Reshaping a nanobody against a Cellulophaga HPt domain

A histidine flanked by two lysines was the most distinctive residue of this site on the target, an HPt domain-containing protein from Cellulophaga. The binder was a nanobody, numbered here sequentially along its chain. All structures and binding outcomes below were computed, and none came from an assay.

Target sequence: MEQPNLNYVNTLADGNQEFLNEFIAIIKKEFPGEVQTYSTGVNTKDHIATADIVHKLKHKFNILGLEKAYGLAVTYEDELREGNFKLDSEFKQILDKITSYLKTI

Starting binder: QVQLVESGGGLVQAGGSLRLSCTASGRTDDIFYMAWFRQAPGKEREFLATVFLSLSFTYYMDSVKGRFTISRDKGKNTVYLQMDSLKPEDTAVYYCTAKGYGPGKEQYWGQGTQVTVSS

Structure prediction before any mutation:
Amino acid sequence: MEQPNLNYVNTLADGNQEFLNEFIAIIKKEFPGEVQTYSTGVNTKDHIATADIVHKLKHKFNILGLEKAYGLAVTYEDELREGNFKLDSEFKQILDKITSYLKTI
Amino acid sequence: QVQLVESGGGLVQAGGSLRLSCTASGRTDDIFYMAWFRQAPGKEREFLATVFLSLSFTYYMDSVKGRFTISRDKGKNTVYLQMDSLKPEDTAVYYCTAKGYGPGKEQYWGQGTQVTVSS
Repeated sequence: MEQPNLNYVNTLADGNQEFLNEFIAIIKKEFPGEVQTYSTGVNTKDHIATADIVHKLKHKFNILGLEKAYGLAVTYEDELREGNFKLDSEFKQILDKITSYLKTI
Repeated sequence: QVQLVESGGGLVQAGGSLRLSCTASGRTDDIFYMAWFRQAPGKEREFLATVFLSLSFTYYMDSVKGRFTISRDKGKNTVYLQMDSLKPEDTAVYYCTAKGYGPGKEQYWGQGTQVTVSS
């Protein structure tokens, strides 16, 4: 199973710890609100708002090296635009994995 | 595949300003950051600034912080580098780069644009 990581960000940072620390601070600041937006969309059955936040979240999956999760999110976004929430459970597991990962860095 | 085209380089006197543009075309949904580098004759390529396209993160190296500003035009897949208070030591070829998500996870580079700062 793939694990979140900073490999892509570290390539650009090239050993610059300040760069890396600032990146980590920003993703820690943004991610919880995006998770809340996702939860609200699901709880209110707002499939368009849910698709829109999945669109934003999938790019954070890629930044964190989660290629399989990105692929799932692409599929899920399309299904959500048609009103289908079938992948919600799997998507929440990915969000939980990222939440846990961000606590370790 | 992504193509990057830089423009806006030229000759400017010390203390002056230039605005560089970098336009991305192709599979632009695959880009997660864009950045500016420069390379002066006989020197290694130097990272200057970056903007991430899917989170509110920008970063500047100390050598340009406060003088250069990176920004993006959300609707046109264009990133800018506003360069103020230019010095002769800013003379270099300036390159735009982007990192993609797609197959291969490739780093894309433009051809560069020359900036020459005279005294």

That histidine was the target's His59, on a largely helical surface that also offered hydrophobic Leu12, Phe19, Phe23, Ile26 and Ile63. Each trial made one or more replacements in the binder and was compared with the incumbent, the best design up to then.

In trial 1, Phe32→Leu left the nanobody a stronger predicted binder and gave a new incumbent. This CDR1 position lay against the target's Tyr8 and Ile63 with either side chain. Leucine may have fitted more comfortably, but the contacts did not explain the gain.

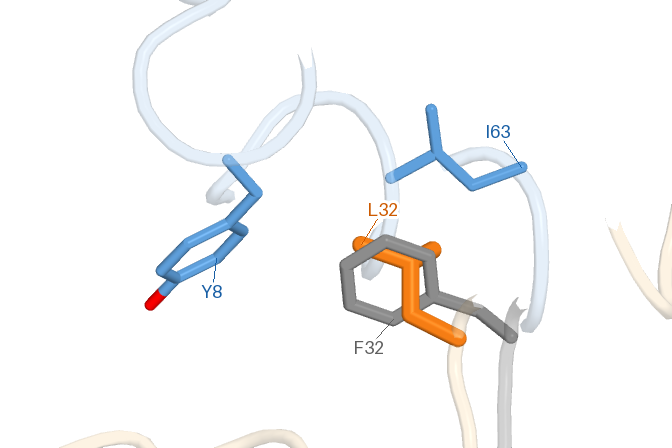
Phe32→Leu beside target Tyr8 and Ile63, with the old side chain gray, the new one orange and target residues blue. Each close-up shows one of several predicted models, with close polar atoms joined by dashes; the description keeps to bonds found in a majority of the models.

In trial 2's Leu55→Phe + Ser56→Val variant, the modelled association was far weaker than the incumbent's. In CDR2, Leu55 had nestled against the target's Phe23, Ile26 and Ile27. Phenylalanine kept Ile27 but otherwise turned to Lys60 and Ile63. Valine, lacking a hydroxyl, retained only the backbone hydrogen bond to target Glu30.

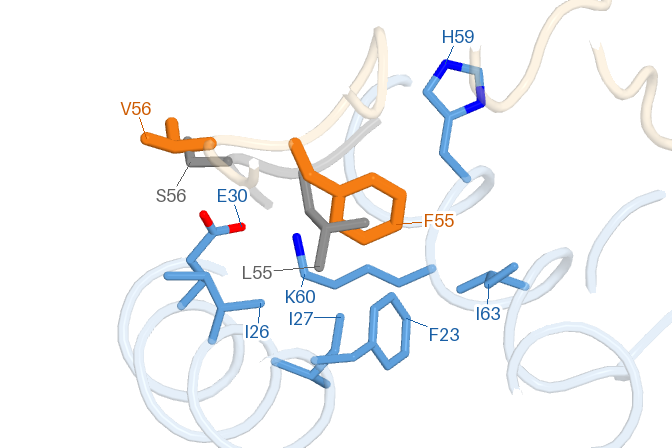
Leu55→Phe + Ser56→Val with target Phe23, Ile26, Ile27, Glu30, Lys60 and Ile63.

With Ser56→Asn in trial 3, the predicted interaction was essentially undisturbed, and the incumbent stayed. Asparagine also kept only the backbone bond to target Glu30, suggesting that serine's side-chain bond was dispensable.

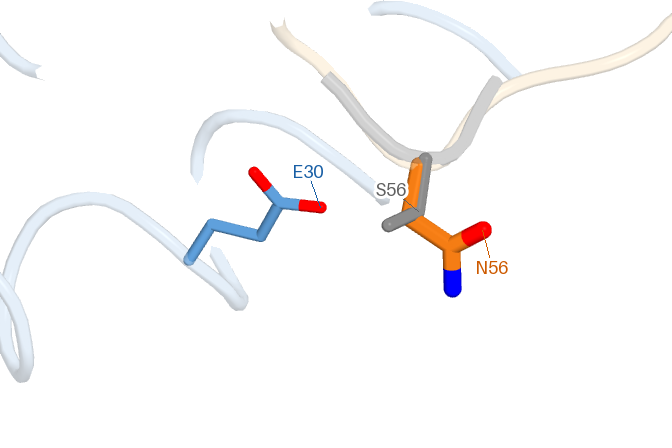
Ser56→Asn beside target Glu30.

Trial 4 altered the binder by Phe52→Arg + Phe57→Tyr + Tyr101→Trp, and its computed grip loosened greatly. The original residues had touched the target's Leu12 and Phe23, the helix from Phe19 to Ile26, and Asn62, respectively. The variant could not be placed reliably. A charge among hydrophobic residues was one plausible cause.

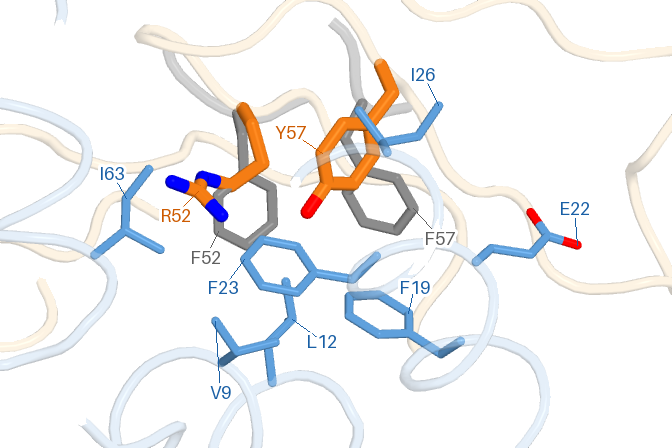
Phe52→Arg and Phe57→Tyr laid onto the earlier pose, near target Leu12, Phe19, Glu22, Phe23 and Ile26.

Carrying Ser54→Glu, the modelled complex of trial 5 appeared about as stable as the incumbent, which was retained. Glutamate still leaned on target His59 but gave up a backbone hydrogen bond to Lys60, apparently at little net cost.

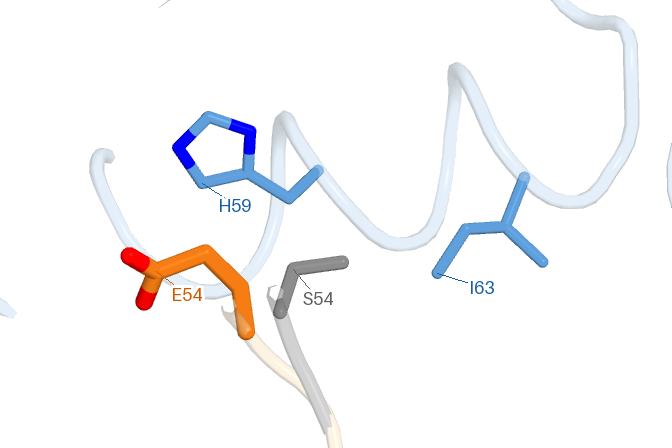
Ser54→Glu with target His59 and Ile63.

With Leu55→Tyr in trial 6, the nanobody was predicted to bind far more loosely. Like phenylalanine, tyrosine left the target's Phe23 and Ile26 for Lys60 and Ile63, and the binder's Ser54 lost its bond to Lys60. A new hydrogen bond to the target's His59 backbone did not compensate. An aromatic ring was probably too bulky here.

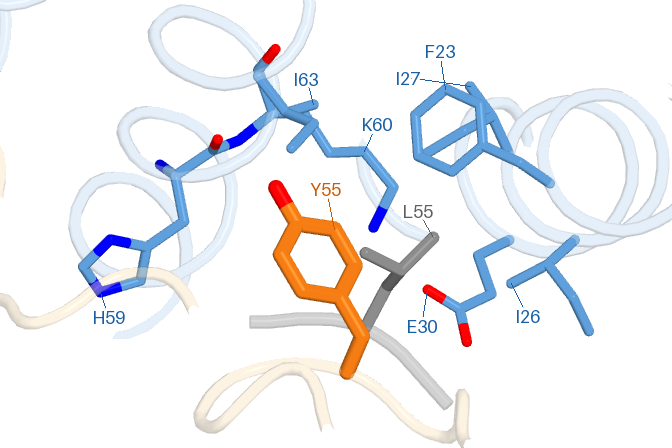
Leu55→Tyr among target Phe23, Ile26, Ile27, His59, Lys60 and Ile63.

In trial 7, Tyr33→Trp + Phe57→Tyr + Tyr101→Gly produced a much weaker predicted binder. Trp33 kept target Leu12 and added a hydrogen bond to Tyr8. Tyr57 bonded to target Glu22 but lost Phe23, while Gly101 hardly reached Asn62. The new polar contacts seemed poor payment for lost packing, though no replacement could be blamed individually.

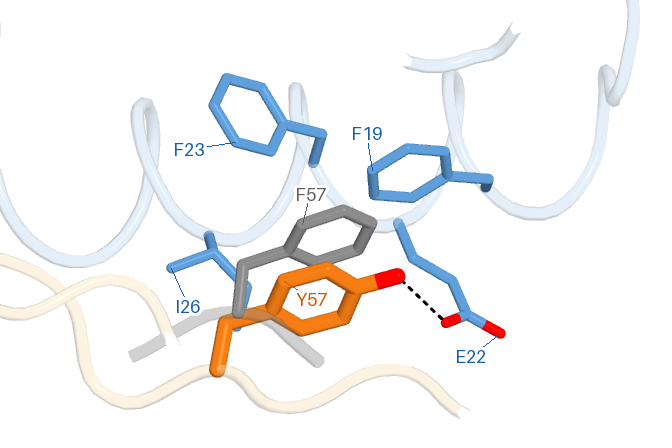
Phe57→Tyr with target Phe19, Glu22, Phe23 and Ile26.

In trial 8's Phe52→Tyr + Ser54→Glu + Tyr101→Leu variant, the computed association was stronger than the incumbent's, and all three were carried forward. Tyr52 moved from the target's Leu12 and Phe23 to Ile63. Glu54 spread across target His55, Lys56 and His59, a sensible setting for an acid. In CDR3, Leu101 added target His59 and Tyr70, plus a backbone hydrogen bond to Asn62. Since Glu54 alone had been neutral, the gain probably needed at least one of the others.

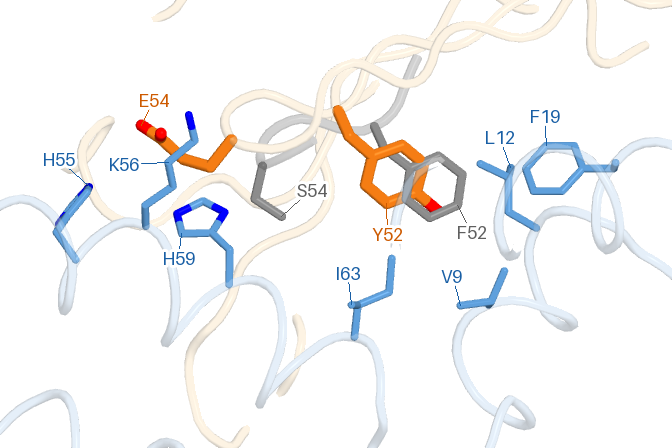
Phe52→Tyr and Ser54→Glu with target Leu12, His55, Lys56, His59 and Ile63.

Tyr33→Phe + Leu55→Met + Ser56→Gly, in trial 9, undermined the predicted interaction. The binder shifted, and Phe33 added the target's Tyr8, Phe23 and Ile63 to Leu12. However, Met55 let go of target Phe23 and Ile27, Gly56 lost Glu30, and both hydrogen bonds to Asn62 disappeared. CDR2 may have lost its seating.

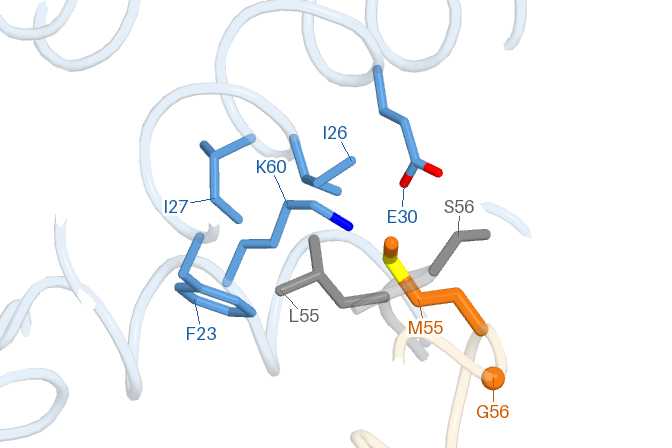
Leu55→Met and Ser56→Gly near target Phe23, Ile26, Ile27 and Glu30.

Trial 10 introduced Glu54→Asn + Leu55→Met + Phe57→Asn, and the modelled grip slackened greatly. No dependable pose emerged, so the new contacts were unknown. Replacing Phe57's ring with a small amide plausibly deprived the target's Phe19, Phe23 and Ile26 of a hydrophobic partner.

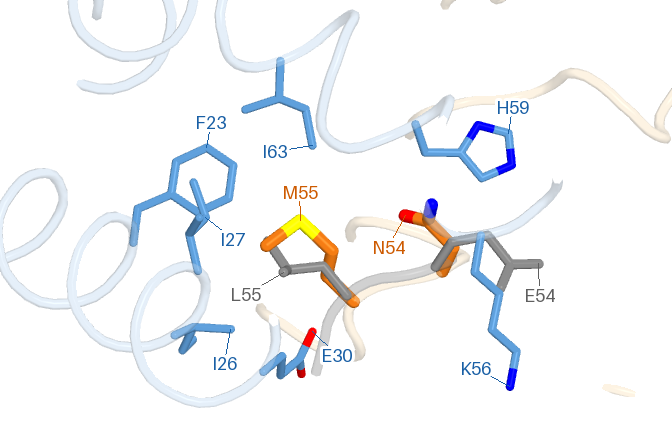
Glu54→Asn and Leu55→Met near target Phe23, Ile26, Ile27, Lys56 and His59.

Carrying Phe57→Glu + Lys99→Phe, trial 11's predicted complex appeared far less stable than the incumbent. Its binding geometry was again uncertain. Lys99 had only grazed target Tyr8, making position 57 the likelier culprit, where an acid would face hydrophobic residues and the target's own Glu22.

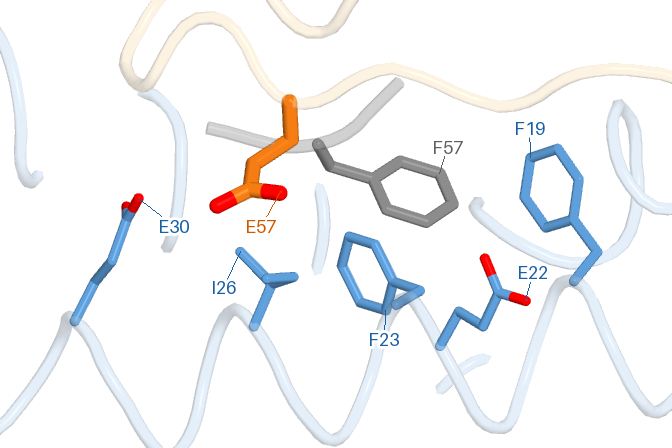
Phe57→Glu laid onto the earlier pose, with target Phe19, Glu22, Phe23 and Ile26.

With Tyr52→Lys alone in trial 12, the nanobody was expected to bind far more loosely. Tyrosine had rested on target Ile63, whereas the lysine variant found no convincing placement. Together with the earlier arginine, this suggested that the hydrophobic surroundings tolerated positive charge poorly.

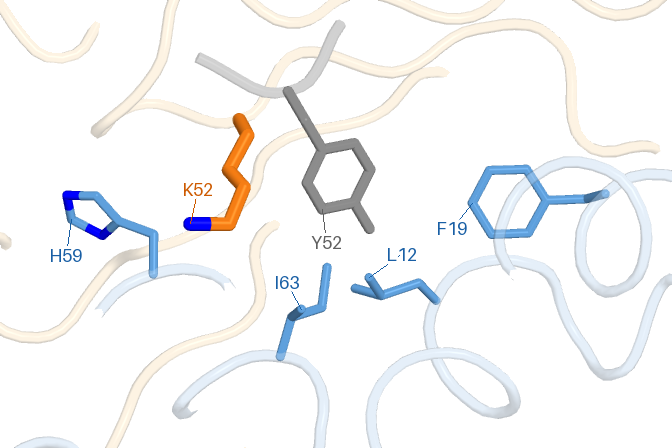
Tyr52→Lys near target Leu12, Phe19, His59 and Ile63.

In trial 13, Tyr52→Leu + Leu55→Pro + Thr58→Tyr left a much weaker binder in the prediction. Leu52 traded target Ile63 for Phe23, Pro55 lost Ile27, and Tyr58 merely brushed Glu22. The binder's Phe57 lost target Ile26, while Glu54 gained a salt bridge to Lys60 but approached the like-charged Glu30 and Glu34. Proline may have distorted the loop.

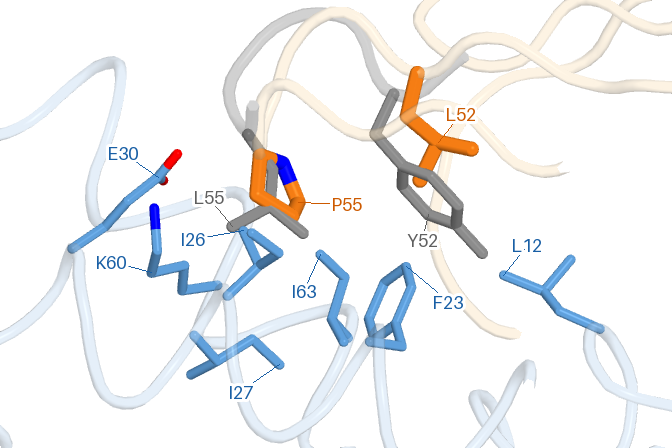
Tyr52→Leu and Leu55→Pro with target Phe23, Ile26, Ile27, Glu30 and Ile63.

In trial 14's Leu55→Ile + Pro103→Phe variant, the modelled association was stronger, making this the incumbent. Ile55 exchanged the target's Ile26 and Ile27 for His59, Lys60 and Ile63 but, unlike the aromatics, held on to Phe23. Pro103 had made no lasting contact, whereas Phe103 lay across target Asn62, Gly65, Leu66, Glu67 and Tyr70. That newly covered surface was an attractive explanation, although neither replacement was tried alone.

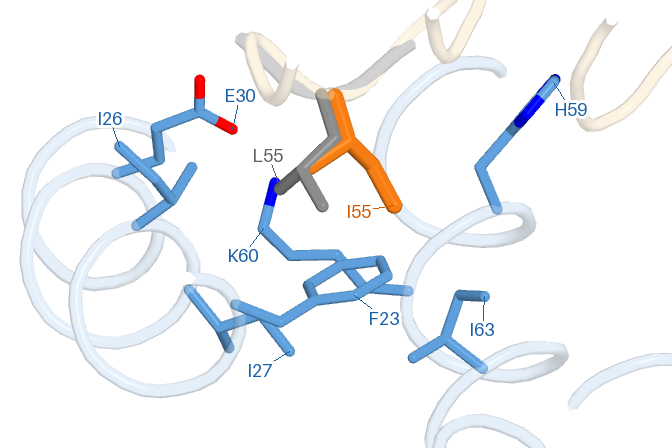
Leu55→Ile among target Phe23, Ile26, Ile27, His59, Lys60 and Ile63.

Through Ser56→Asn + Phe57→Trp + Lys99→Ser in trial 15, the computed interaction was badly undermined. Trp57 kept phenylalanine's partners and Ser99 settled against target Tyr8, but Asn56 lost Glu30 entirely and Ile55 lost Phe23 and His59. As Asn56 had been harmless earlier, the larger ring may have displaced its neighbors.

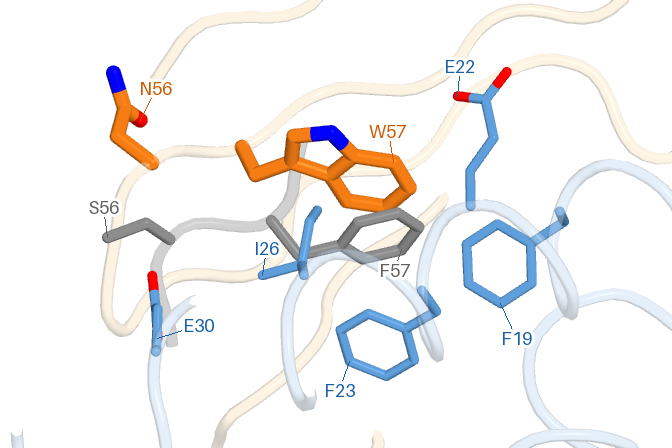
Ser56→Asn and Phe57→Trp with target Phe19, Glu22, Phe23, Ile26 and Glu30.

Trial 16 altered the binder by Thr50→Ser + Leu53→Trp + Leu101→Ala, tightening its predicted grip and giving a new incumbent. Ser50 largely withdrew from target Leu12 and Phe19, and position 53 remained without a stable contact. Ala101 gave up packing against target Lys58 and Asn62 but kept His59 and Tyr70, gaining a backbone hydrogen bond to the latter. The binder's Asp30 now formed a salt bridge with target Lys58 and a hydrogen bond to His59, and Tyr52 reached Leu12. Perhaps the smaller alanine made room for Asp30.

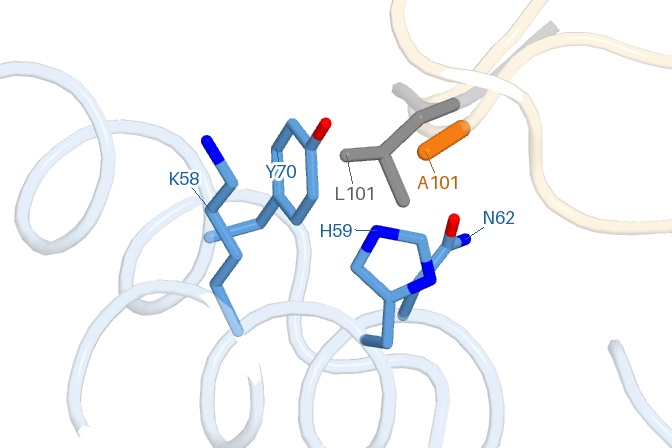
Leu101→Ala with target Lys58, His59, Asn62 and Tyr70.

Carrying Ser50→Phe + Tyr59→Glu, the computed complex of trial 17 appeared less stable than the incumbent. Phe50 made fuller contact with target Phe19. The binder's Tyr59, however, had hydrogen-bonded to target Asn16 and Glu18 and covered Phe19 and Glu22. Glutamate kept only the Phe19 packing and sat near Glu22, probably adding repulsion.

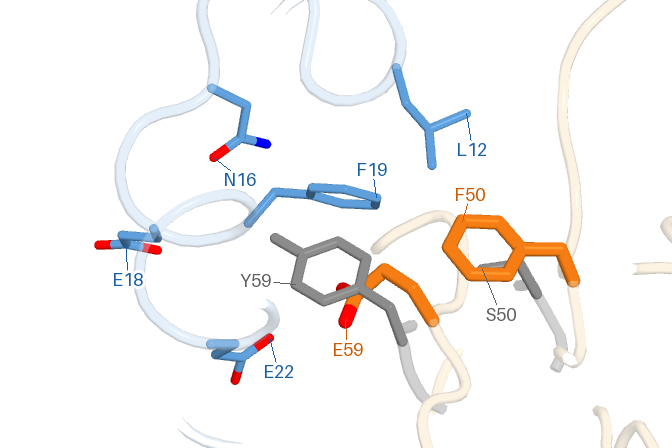
Ser50→Phe + Tyr59→Glu with target Asn16, Glu18, Phe19 and Glu22.

With Ser50→Arg + Glu54→Asp + Phe57→Leu in trial 18, binding was predicted to be far looser. Arg50 only skimmed target Leu12 and Phe19. The shorter Asp54 lost glutamate's hydrogen bond to target His55 and salt bridge with Lys56, and Leu57 fell short of Ile26. Reach seemed to matter even where chemistry was conserved.

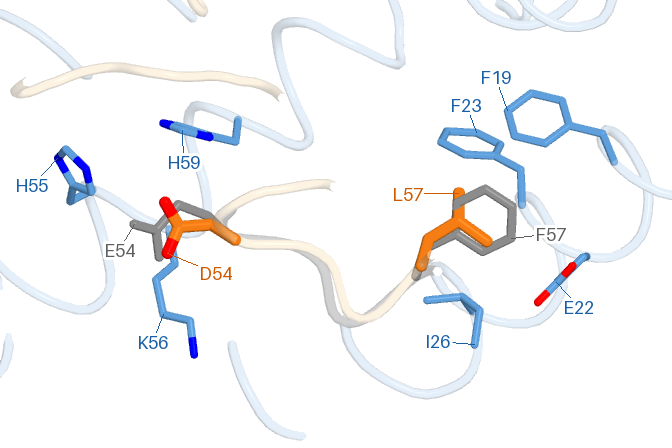
Glu54→Asp and Phe57→Leu with target Phe19, Phe23, Ile26, His55, Lys56 and His59.

In trial 19, Ile31→Leu + Gly102→Asn + Phe103→Asp made for a much weaker predicted binder. Position 31 stayed marginal to target His59. Asn102 lost glycine's backbone hydrogen bond to target Asn62, and Asp103 abandoned the whole surface phenylalanine had covered, perhaps repelled by Glu67.

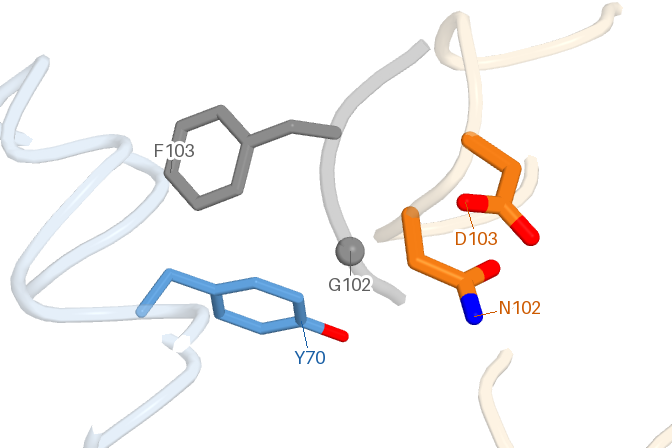
Gly102→Asn and Phe103→Asp near target Tyr70, with the old binder laid onto the new pose.

The best design overall came from trial 16, with a confidently modelled interface and predicted binding far better than the start's. It carried Phe32→Leu + Thr50→Ser + Phe52→Tyr + Leu53→Trp + Ser54→Glu + Leu55→Ile + Tyr101→Ala + Pro103→Phe.

Final binder: QVQLVESGGGLVQAGGSLRLSCTASGRTDDILYMAWFRQAPGKEREFLASVYWEISFTYYMDSVKGRFTISRDKGKNTVYLQMDSLKPEDTAVYYCTAKGAGFGKEQYWGQGTQVTVSS

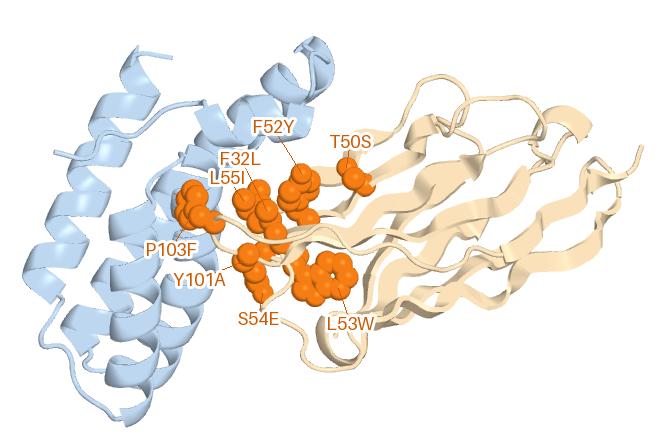
The final complex, with the target pale blue, the binder pale orange and side chains that differ from the start as orange spheres.

The predictions favored a hydrophobic CDR2 core against the target's Leu12, Phe19, Phe23 and Ile26: an uncharged aromatic at binder position 52, leucine or isoleucine at 55, and phenylalanine at 57. Every variant lacking Phe57 fared far worse, though always alongside other replacements. Leucine suited position 32, against target Tyr8 and Ile63. Around that core, the favored design set Asp30 and the long Glu54 against the target's histidines and lysines, Ser56 against Glu30, and Tyr59 against Asn16 and Glu18. In CDR3 it paired small residues at 101 and 102, bonding through their backbones, with a phenylalanine at 103 covering the target's Asn62 to Tyr70 stretch. The predictions argued against positive charge at 52 and aromatic rings at 55 and, less directly, against acids at 57, 59 or 103, each close to a target glutamate.